Mutating a nanobody against Caenorhabditis briggsae protein CBG26759

Target, CBG26759 or a portion of it: MRPWFLLLLFIVAFSIANAQNEEYRKMTMWIIERQLFWLKVAIKENNYPQIVRLFNFKGAENVTGVIEEYKNVEFHVKTLEFRSTIRKNLIEGYLNTVNLLTKERRQYAVFLQRSAKSTTDWQIWMRLMSGPLDRTTPSPKI

Starting nanobody: QVQLQESGGGLVQPGGSLRLSCAASGTSRILLEMGWYRQAPGKERELVASILGKDRIYYAESVEGRFTISRDNVKNTLYLQMNSLKPEDTAMYYCRDTQSNSWGQGTQVTVSS

This is the structural model for those sequences.
Amino acid sequence: MRPWFLLLLFIVAFSIANAQNEEYRKMTMWIIERQLFWLKVAIKENNYPQIVRLFNFKGAENVTGVIEEYKNVEFHVKTLEFRSTIRKNLIEGYLNTVNLLTKERRQYAVFLQRSAKSTTDWQIWMRLMSGPLDRTTPSPKI
Amino acid sequence: QVQLQESGGGLVQPGGSLRLSCAASGTSRILLEMGWYRQAPGKERELVASILGKDRIYYAESVEGRFTISRDNVKNTLYLQMNSLKPEDTAMYYCRDTQSNSWGQGTQVTVSS
Repeated sequence: MRPWFLLLLFIVAFSIANAQNEEYRKMTMWIIERQLFWLKVAIKENNYPQIVRLFNFKGAENVTGVIEEYKNVEFHVKTLEFRSTIRKNLIEGYLNTVNLLTKERRQYAVFLQRSAKSTTDWQIWMRLMSGPLDRTTPSPKI
Repeated sequence: QVQLQESGGGLVQPGGSLRLSCAASGTSRILLEMGWYRQAPGKERELVASILGKDRIYYAESVEGRFTISRDNVKNTLYLQMNSLKPEDTAMYYCRDTQSNSWGQGTQVTVSS
């Protein structure tokens, strides 16, 4: 028979883990929204060097492709669609977009990696997961 | 060139309050992201509070409810009101403008009896 004090220890540990998980979720949400904010500023200004600093191409730098894919979209970041491993310098999740001109909706797998090359300390890349249209945006590779 | 000057640090007892200021000069543009960071001896620099754009505010969990970030765009000055100070808040506090990656020299906050 397991002692009841082991159950109490699990309840306390679960409560501590939930508090830490909410803190990481809050920090993760901030990091993602901040990264998208600066990416949109860089795209709006056609700031190619800043896009290279903020975006992880994983290969050939297709800055024009990033601009064309995201210049007319609104990002919809949702807390429940992100998973974070901030201590391991990687954030993984999903976001949705709506193209403001065509009203097309897309879903992306989103990855942020900590990088000293970026003024935000992060680089972002996205992989299209579903969509009715041709893919024109660079996809992250692992 | 954006230049940042912090002030308002000092020695205070636990439970006390301080107000930090960061005056920005050398630019006429609106600074889209400014923040307060801190570094305690032997630790990495960490984000304390930040303002992004017009009104998006972040607080580290360890300071939320006790610290308040604000700014005055006329004076081009960022503030950090620190209440209910604890010994673990002891650190060098830095102001940053993210876009230019400019940092101030820092102001020391020491919370000790």

The site is a helical stretch of the target from E23 to V41, plus T119 in a loop. It mixes the aromatic W30, F37 and W38 with the charged E23, K26, E33 and R34. All structures and binding effects here come from computed models of the complex, and none is measured.

Numbering runs sequentially along each chain, not by an antibody scheme. Both chains have an E33, so target residues are always labelled as such, and all others belong to the nanobody. Each variant is built on the reference, the best design so far.

Q: L32 in CDR1 lies against target F37 and W38. In CDR2, S50 touches target W30 and R56 forms a salt bridge with target E33. Do L32F, S50R and R56M together improve, impair or maintain predicted binding?

A: They likely impair it. F32 keeps the same partners, but M56 touches target E33 without a charge to pair with it, and R50 brings positive charge near target R34. Either electrostatic change could contribute.

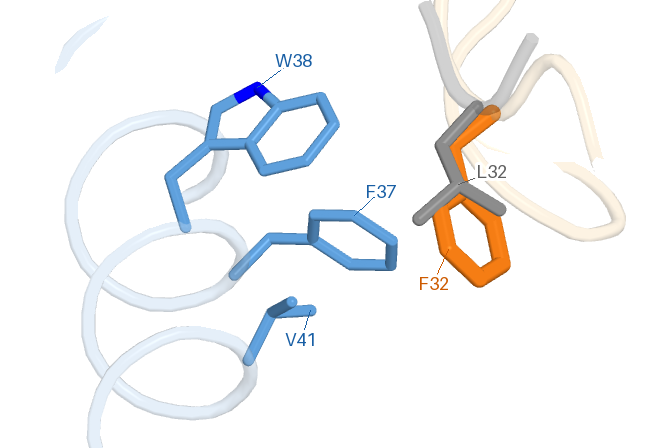
L32F beside target F37, W38 and V41, with the old side chain gray, the new one orange and target residues blue. Throughout, dashed lines are the polar contacts of just the one model drawn; a bond that most other predictions lack is treated as absent in the text.

Q: L52 in CDR2 contacts target W30, R34 and F37. In CDR3, R96 hydrogen-bonds to the target T119 backbone near the like-charged target R34, and Q99 rests on target W38. Are L52I, R96N and Q99M bad news for binding?

A: No, the predicted news is neutral, and the reference stays. I52 keeps leucine's partners, N96 loses steady contact, and M99 adds target Q50. Losing the hydrogen bond may be offset by relief from repulsion.

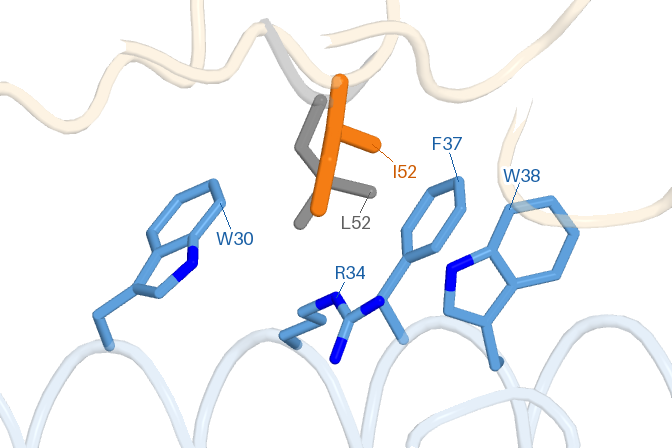
L52I among target W30, R34, F37 and W38.

Q: Nanobody E33 in CDR1 nestles against target R34 and W38, with a salt bridge to the first and a hydrogen bond to the second. Is predicted binding worse or better with E33Y?

A: Far worse, with no reliable placement of the nanobody. Tyrosine is bulkier and cannot form the salt bridge, which suggests that the carboxylate anchors the interface.

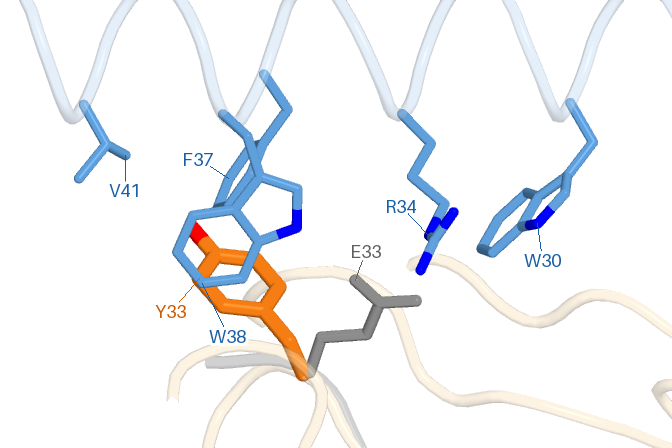
E33Y near target R34 and W38, overlaid on the reference pose.

Q: L52 touches target W30, R34 and F37, R56 pairs with target E33, and Y59 in CDR2 has no stable partner. What is the expected effect of L52S, R56H and Y59H?

A: They likely impair binding severely, and the docking becomes uncertain. Serine removes much of the hydrophobic surface at 52 and histidine is a poor substitute in a salt bridge, but their effects cannot be separated.

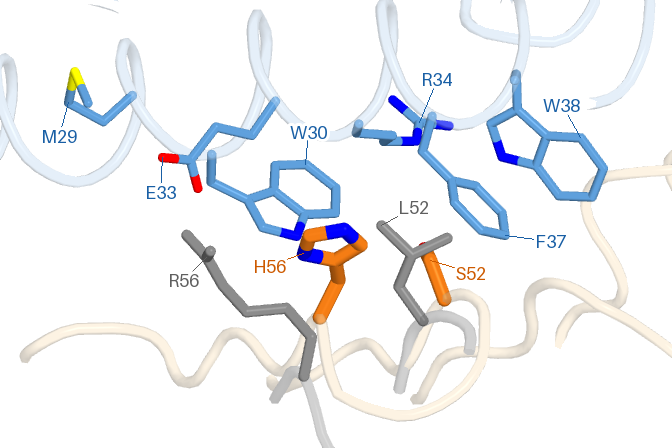
L52S and R56H near target W30, E33, R34 and F37.

Q: Nanobody E33 grips target R34 and W38, L52 meets target W30, R34 and F37, and R96 bonds to target T119. Do E33T, L52I and R96S spell trouble?

A: Yes, predicted binding suffers greatly, and no trustworthy complex emerges. L52I and a different replacement of R96 are tolerated in an earlier variant, so the lost carboxylate at 33 is the leading suspect.

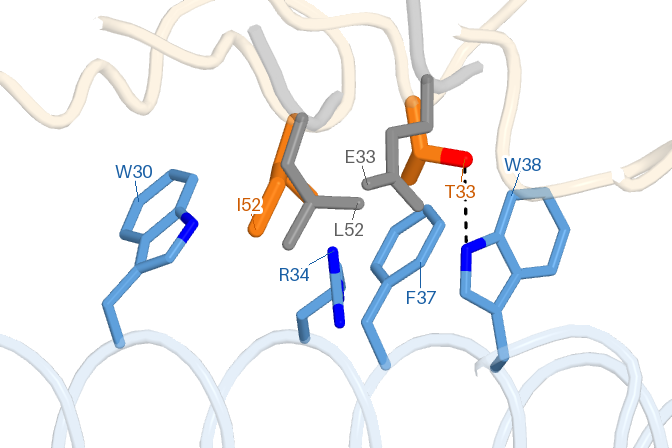
L52I and E33T beside target W30, R34, F37 and W38.

Q: G53 in CDR2 grazes target F37, R56 pairs with target E33, and Y59 has no regular contact. Is modelled binding worse or better with G53R, R56V and Y59F?

A: Worse. R53 leans on target F37 and T98 gains target T119, but V56 only brushes target W30 and F59 finds no partner. S50 and L52 lose target W30, and L52 also loses target R34, suggesting that CDR2 shifts unfavorably.

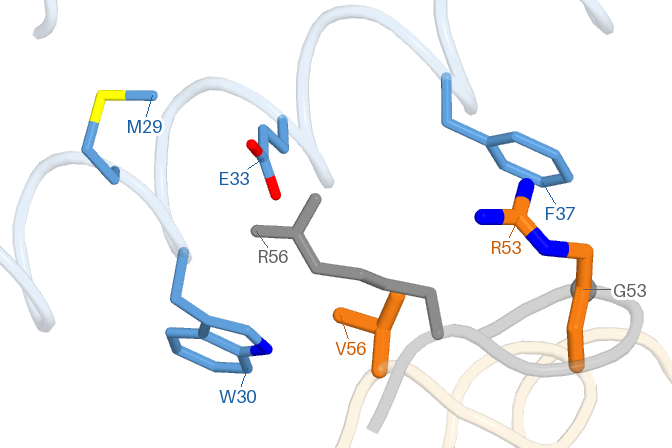
R56V and G53R near target W30, E33 and F37.

Q: Nanobody E33 bonds to target R34 and W38, L52 covers target W30, R34 and F37, and G53 skims target F37. How is binding expected to respond to E33L, L52A and G53L?

A: It is likely much impaired, and the model cannot settle on an arrangement. Leucine cannot replace glutamate's polar bonds and alanine offers little surface for packing, so there is more than one plausible cause.

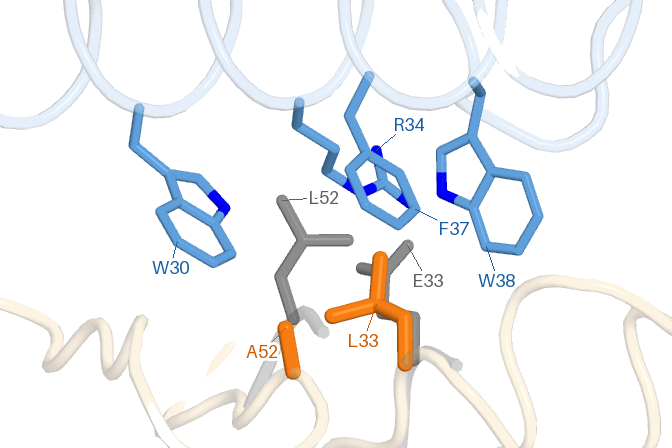
E33L and L52A near target W30, R34, F37 and W38, overlaid on the reference pose.

Q: Nanobody E33 pairs its negative charge with target R34 and accepts a hydrogen bond from target W38. Is E33K bad news?

A: Yes, predicted binding falls sharply, and the pose is unreliable. Lysine would face target R34 with a like charge. Together with E33Y, this isolates position 33 as highly sensitive.

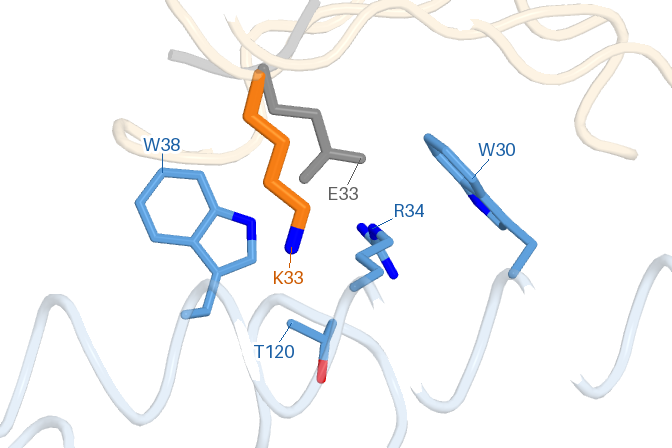
E33K near target R34 and W38, overlaid on the reference pose.

Q: L52 contacts target W30, R34 and F37, Y58 in CDR2 lies on target W30, and R96 bonds to target T119 close to target R34. Is predicted binding worse or better with L52Y, Y58F and R96K?

A: Better, and this variant becomes the reference. Y52 keeps target R34 and F37 but leaves target W30, which framework L47 now reaches. F58 adds target M27, and L32 adds target V41. K96 only grazes target T119 and no longer crowds target R34. Broader hydrophobic contact and less repulsion may both help, though no single mutation can take the credit.

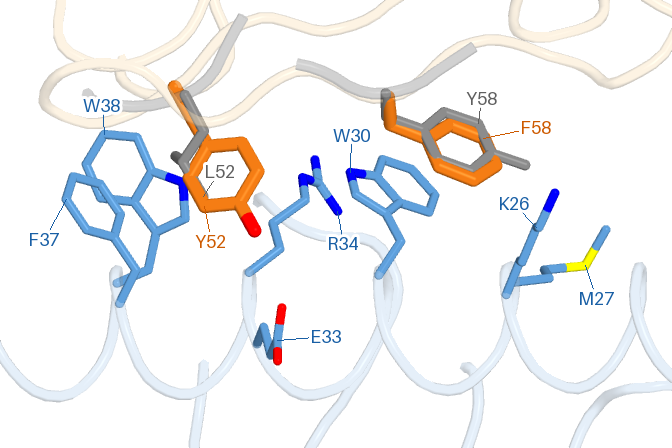
L52Y and Y58F along target M27, W30, R34 and F37.

Q: F58 sits against target M27 and W30. Does F58L improve, impair or maintain predicted binding?

A: It likely impairs it greatly. L58 keeps target W30 but loses target M27. Leucine is still hydrophobic, so the reach and flat face of the ring seem to matter.

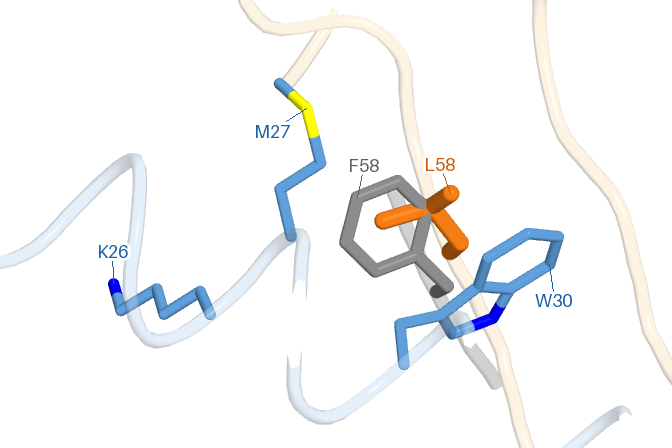
F58L beside target K26, M27 and W30.

Q: In the current reference, R56 makes only marginal contact with target E33. Does R56N hurt?

A: No, predicted binding is about the same, and R56 stays. N56 has no lasting contact, so arginine apparently contributes little in this design.

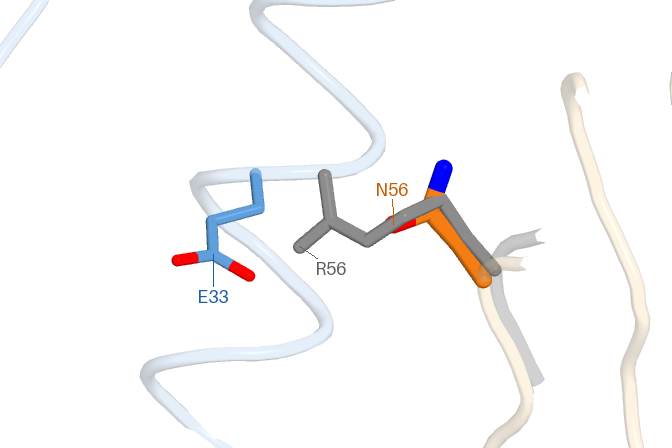
R56N near target E33.

Q: S50 touches target W30. Is modelled binding worse or better with S50D?

A: Better, and D50 joins the reference. Aspartate keeps the contact and adds a hydrogen bond to target W30, the probable source of the gain. Its negative charge may also suit nearby target R34, although no salt bridge appears.

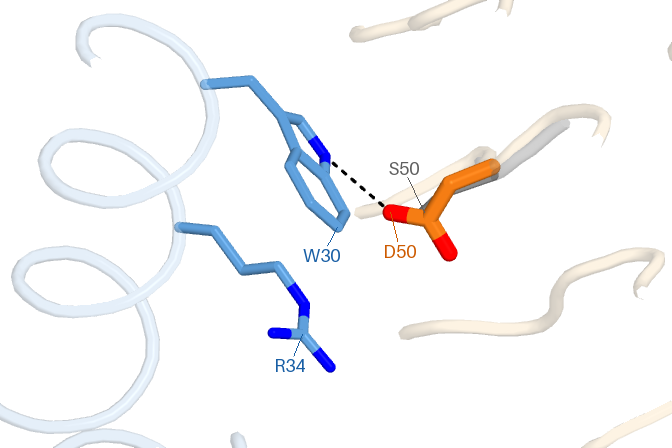
S50D beside target W30 and R34.

Q: F58 now spans target K26, M27 and W30. What is the expected effect of restoring tyrosine with F58Y?

A: It likely maintains binding, and F58 stays. Y58 touches the same residues, so the ring seems to count and the hydroxyl does not. This hints that the earlier triple mutation owes more to L52Y or R96K than to Y58F.

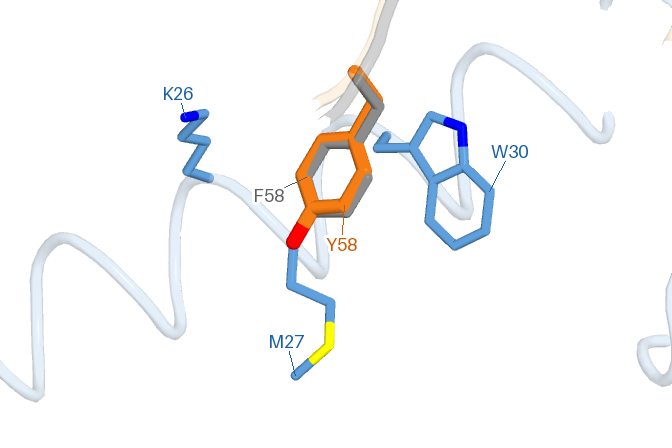
F58Y against target K26, M27 and W30.

Q: T98 in CDR3 rests against target W38. Is T98N bad news?

A: Yes, predicted binding suffers. N98 leaves target W38 and makes only glancing contact with target R34 and T119. Threonine's compact, methyl-bearing side chain probably fits the indole ring better than a polar amide does.

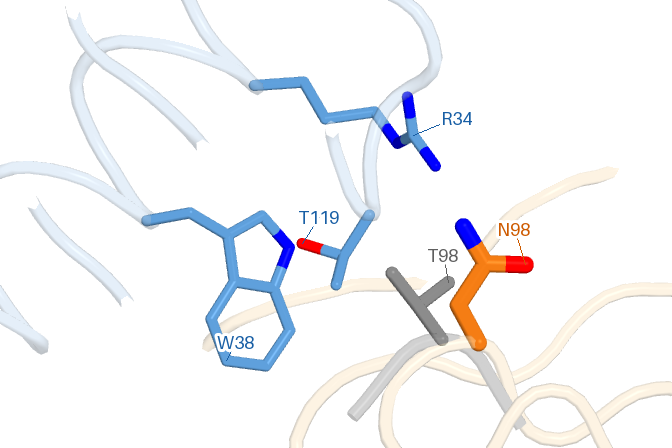
T98N among target R34, W38 and T119.

Q: L32 contacts target F37, W38 and V41, Y52 lies against target R34 and F37, and G53 brushes target F37. Is predicted binding worse or better with L32V, Y52S and G53S?

A: Far worse, with no dependable model of the complex. Shortening both 32 and 52 plausibly strips the packing around target F37, though replacing the glycine could also disturb the loop.

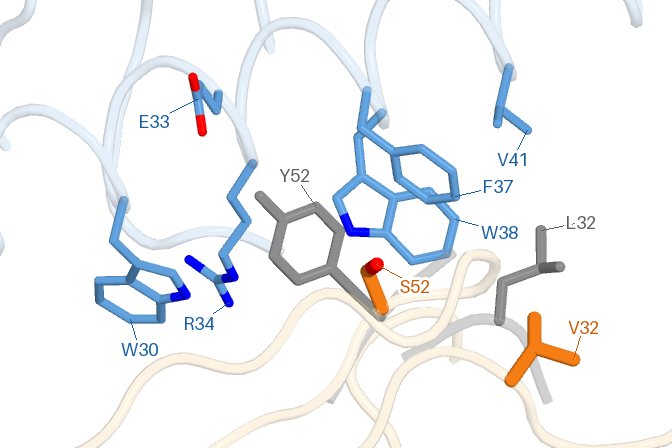
Y52S and L32V near target R34, F37, W38 and V41, overlaid on the reference pose.

Q: G53 skims target F37, F58 covers target K26, M27 and W30, and T98 touches target W38. How is binding expected to respond to G53S, F58L and T98W?

A: It is likely severely impaired, and the binding mode is uncertain. F58L is very costly on its own and may be explanation enough, leaving the effects of the other mutations unknown.

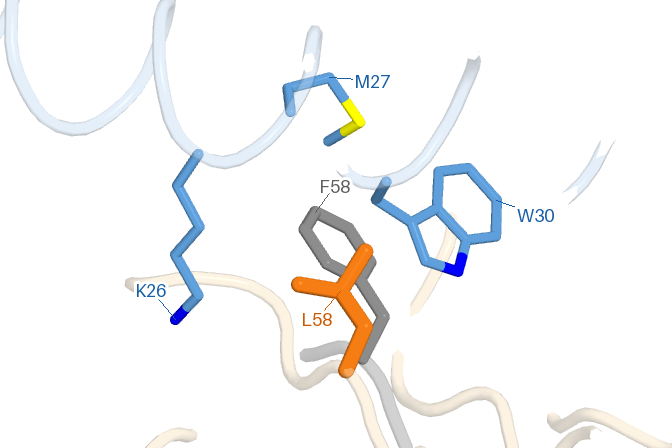
F58L near target K26, M27 and W30.

Q: Y52 lies against target R34 and F37. Does Y52Q spell trouble?

A: Yes, predicted binding drops. Q52 only brushes target R34, F37 and W38. L32 loses target V41, D50 loses its hydrogen bond, and K96 bonds to the target T119 backbone while nearing the like-charged target R34. The ring at 52 seems to support its neighbors' contacts as well as its own.

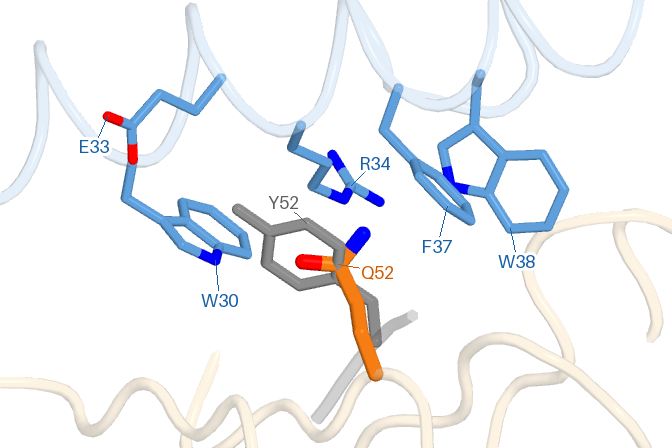
Y52Q beside target R34, F37 and W38.

The best design carries S50D, L52Y, Y58F and R96K. It is predicted to bind far better than the starting nanobody, and its interface is modelled with confidence.

Final nanobody: QVQLQESGGGLVQPGGSLRLSCAASGTSRILLEMGWYRQAPGKERELVADIYGKDRIFYAESVEGRFTISRDNVKNTLYLQMNSLKPEDTAMYYCKDTQSNSWGQGTQVTVSS

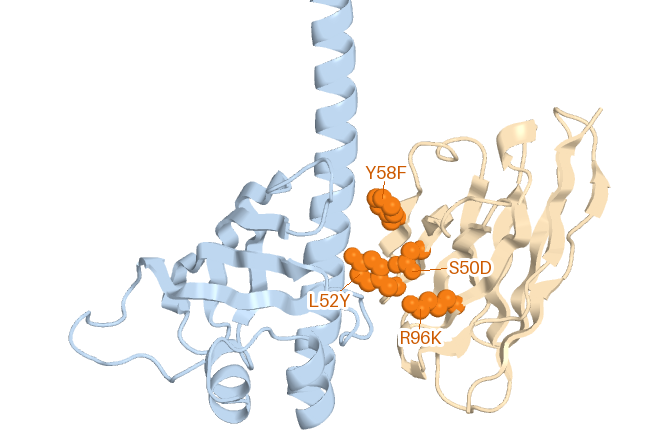
The final complex, with the target pale blue, the nanobody pale orange and the side chains that differ from the start as orange spheres.

The predictions favor a nanobody that covers the target's aromatic helix face and places carboxylates near target R34. Glutamate at 33 pairs with target R34 and hydrogen-bonds to target W38, while aspartate at 50 hydrogen-bonds to target W30. Position 58 needs an aromatic ring, phenylalanine or tyrosine, across target K26, M27 and W30. Position 52 favors a large side chain against target R34 and F37, with tyrosine in the best design. L32, T98 and Q99 surround target W38, and framework L47, E61 and E64 meet target W30, E23 and K26 respectively.

Positions 56 and 96 appear more forgiving. The models argue against replacing nanobody E33, putting leucine at 58, glutamine at 52 or asparagine at 98. Less certainly, since the evidence comes from combined mutations, they discourage small residues at 52, replacing G53 and adding positive charge at 50 beside target R34.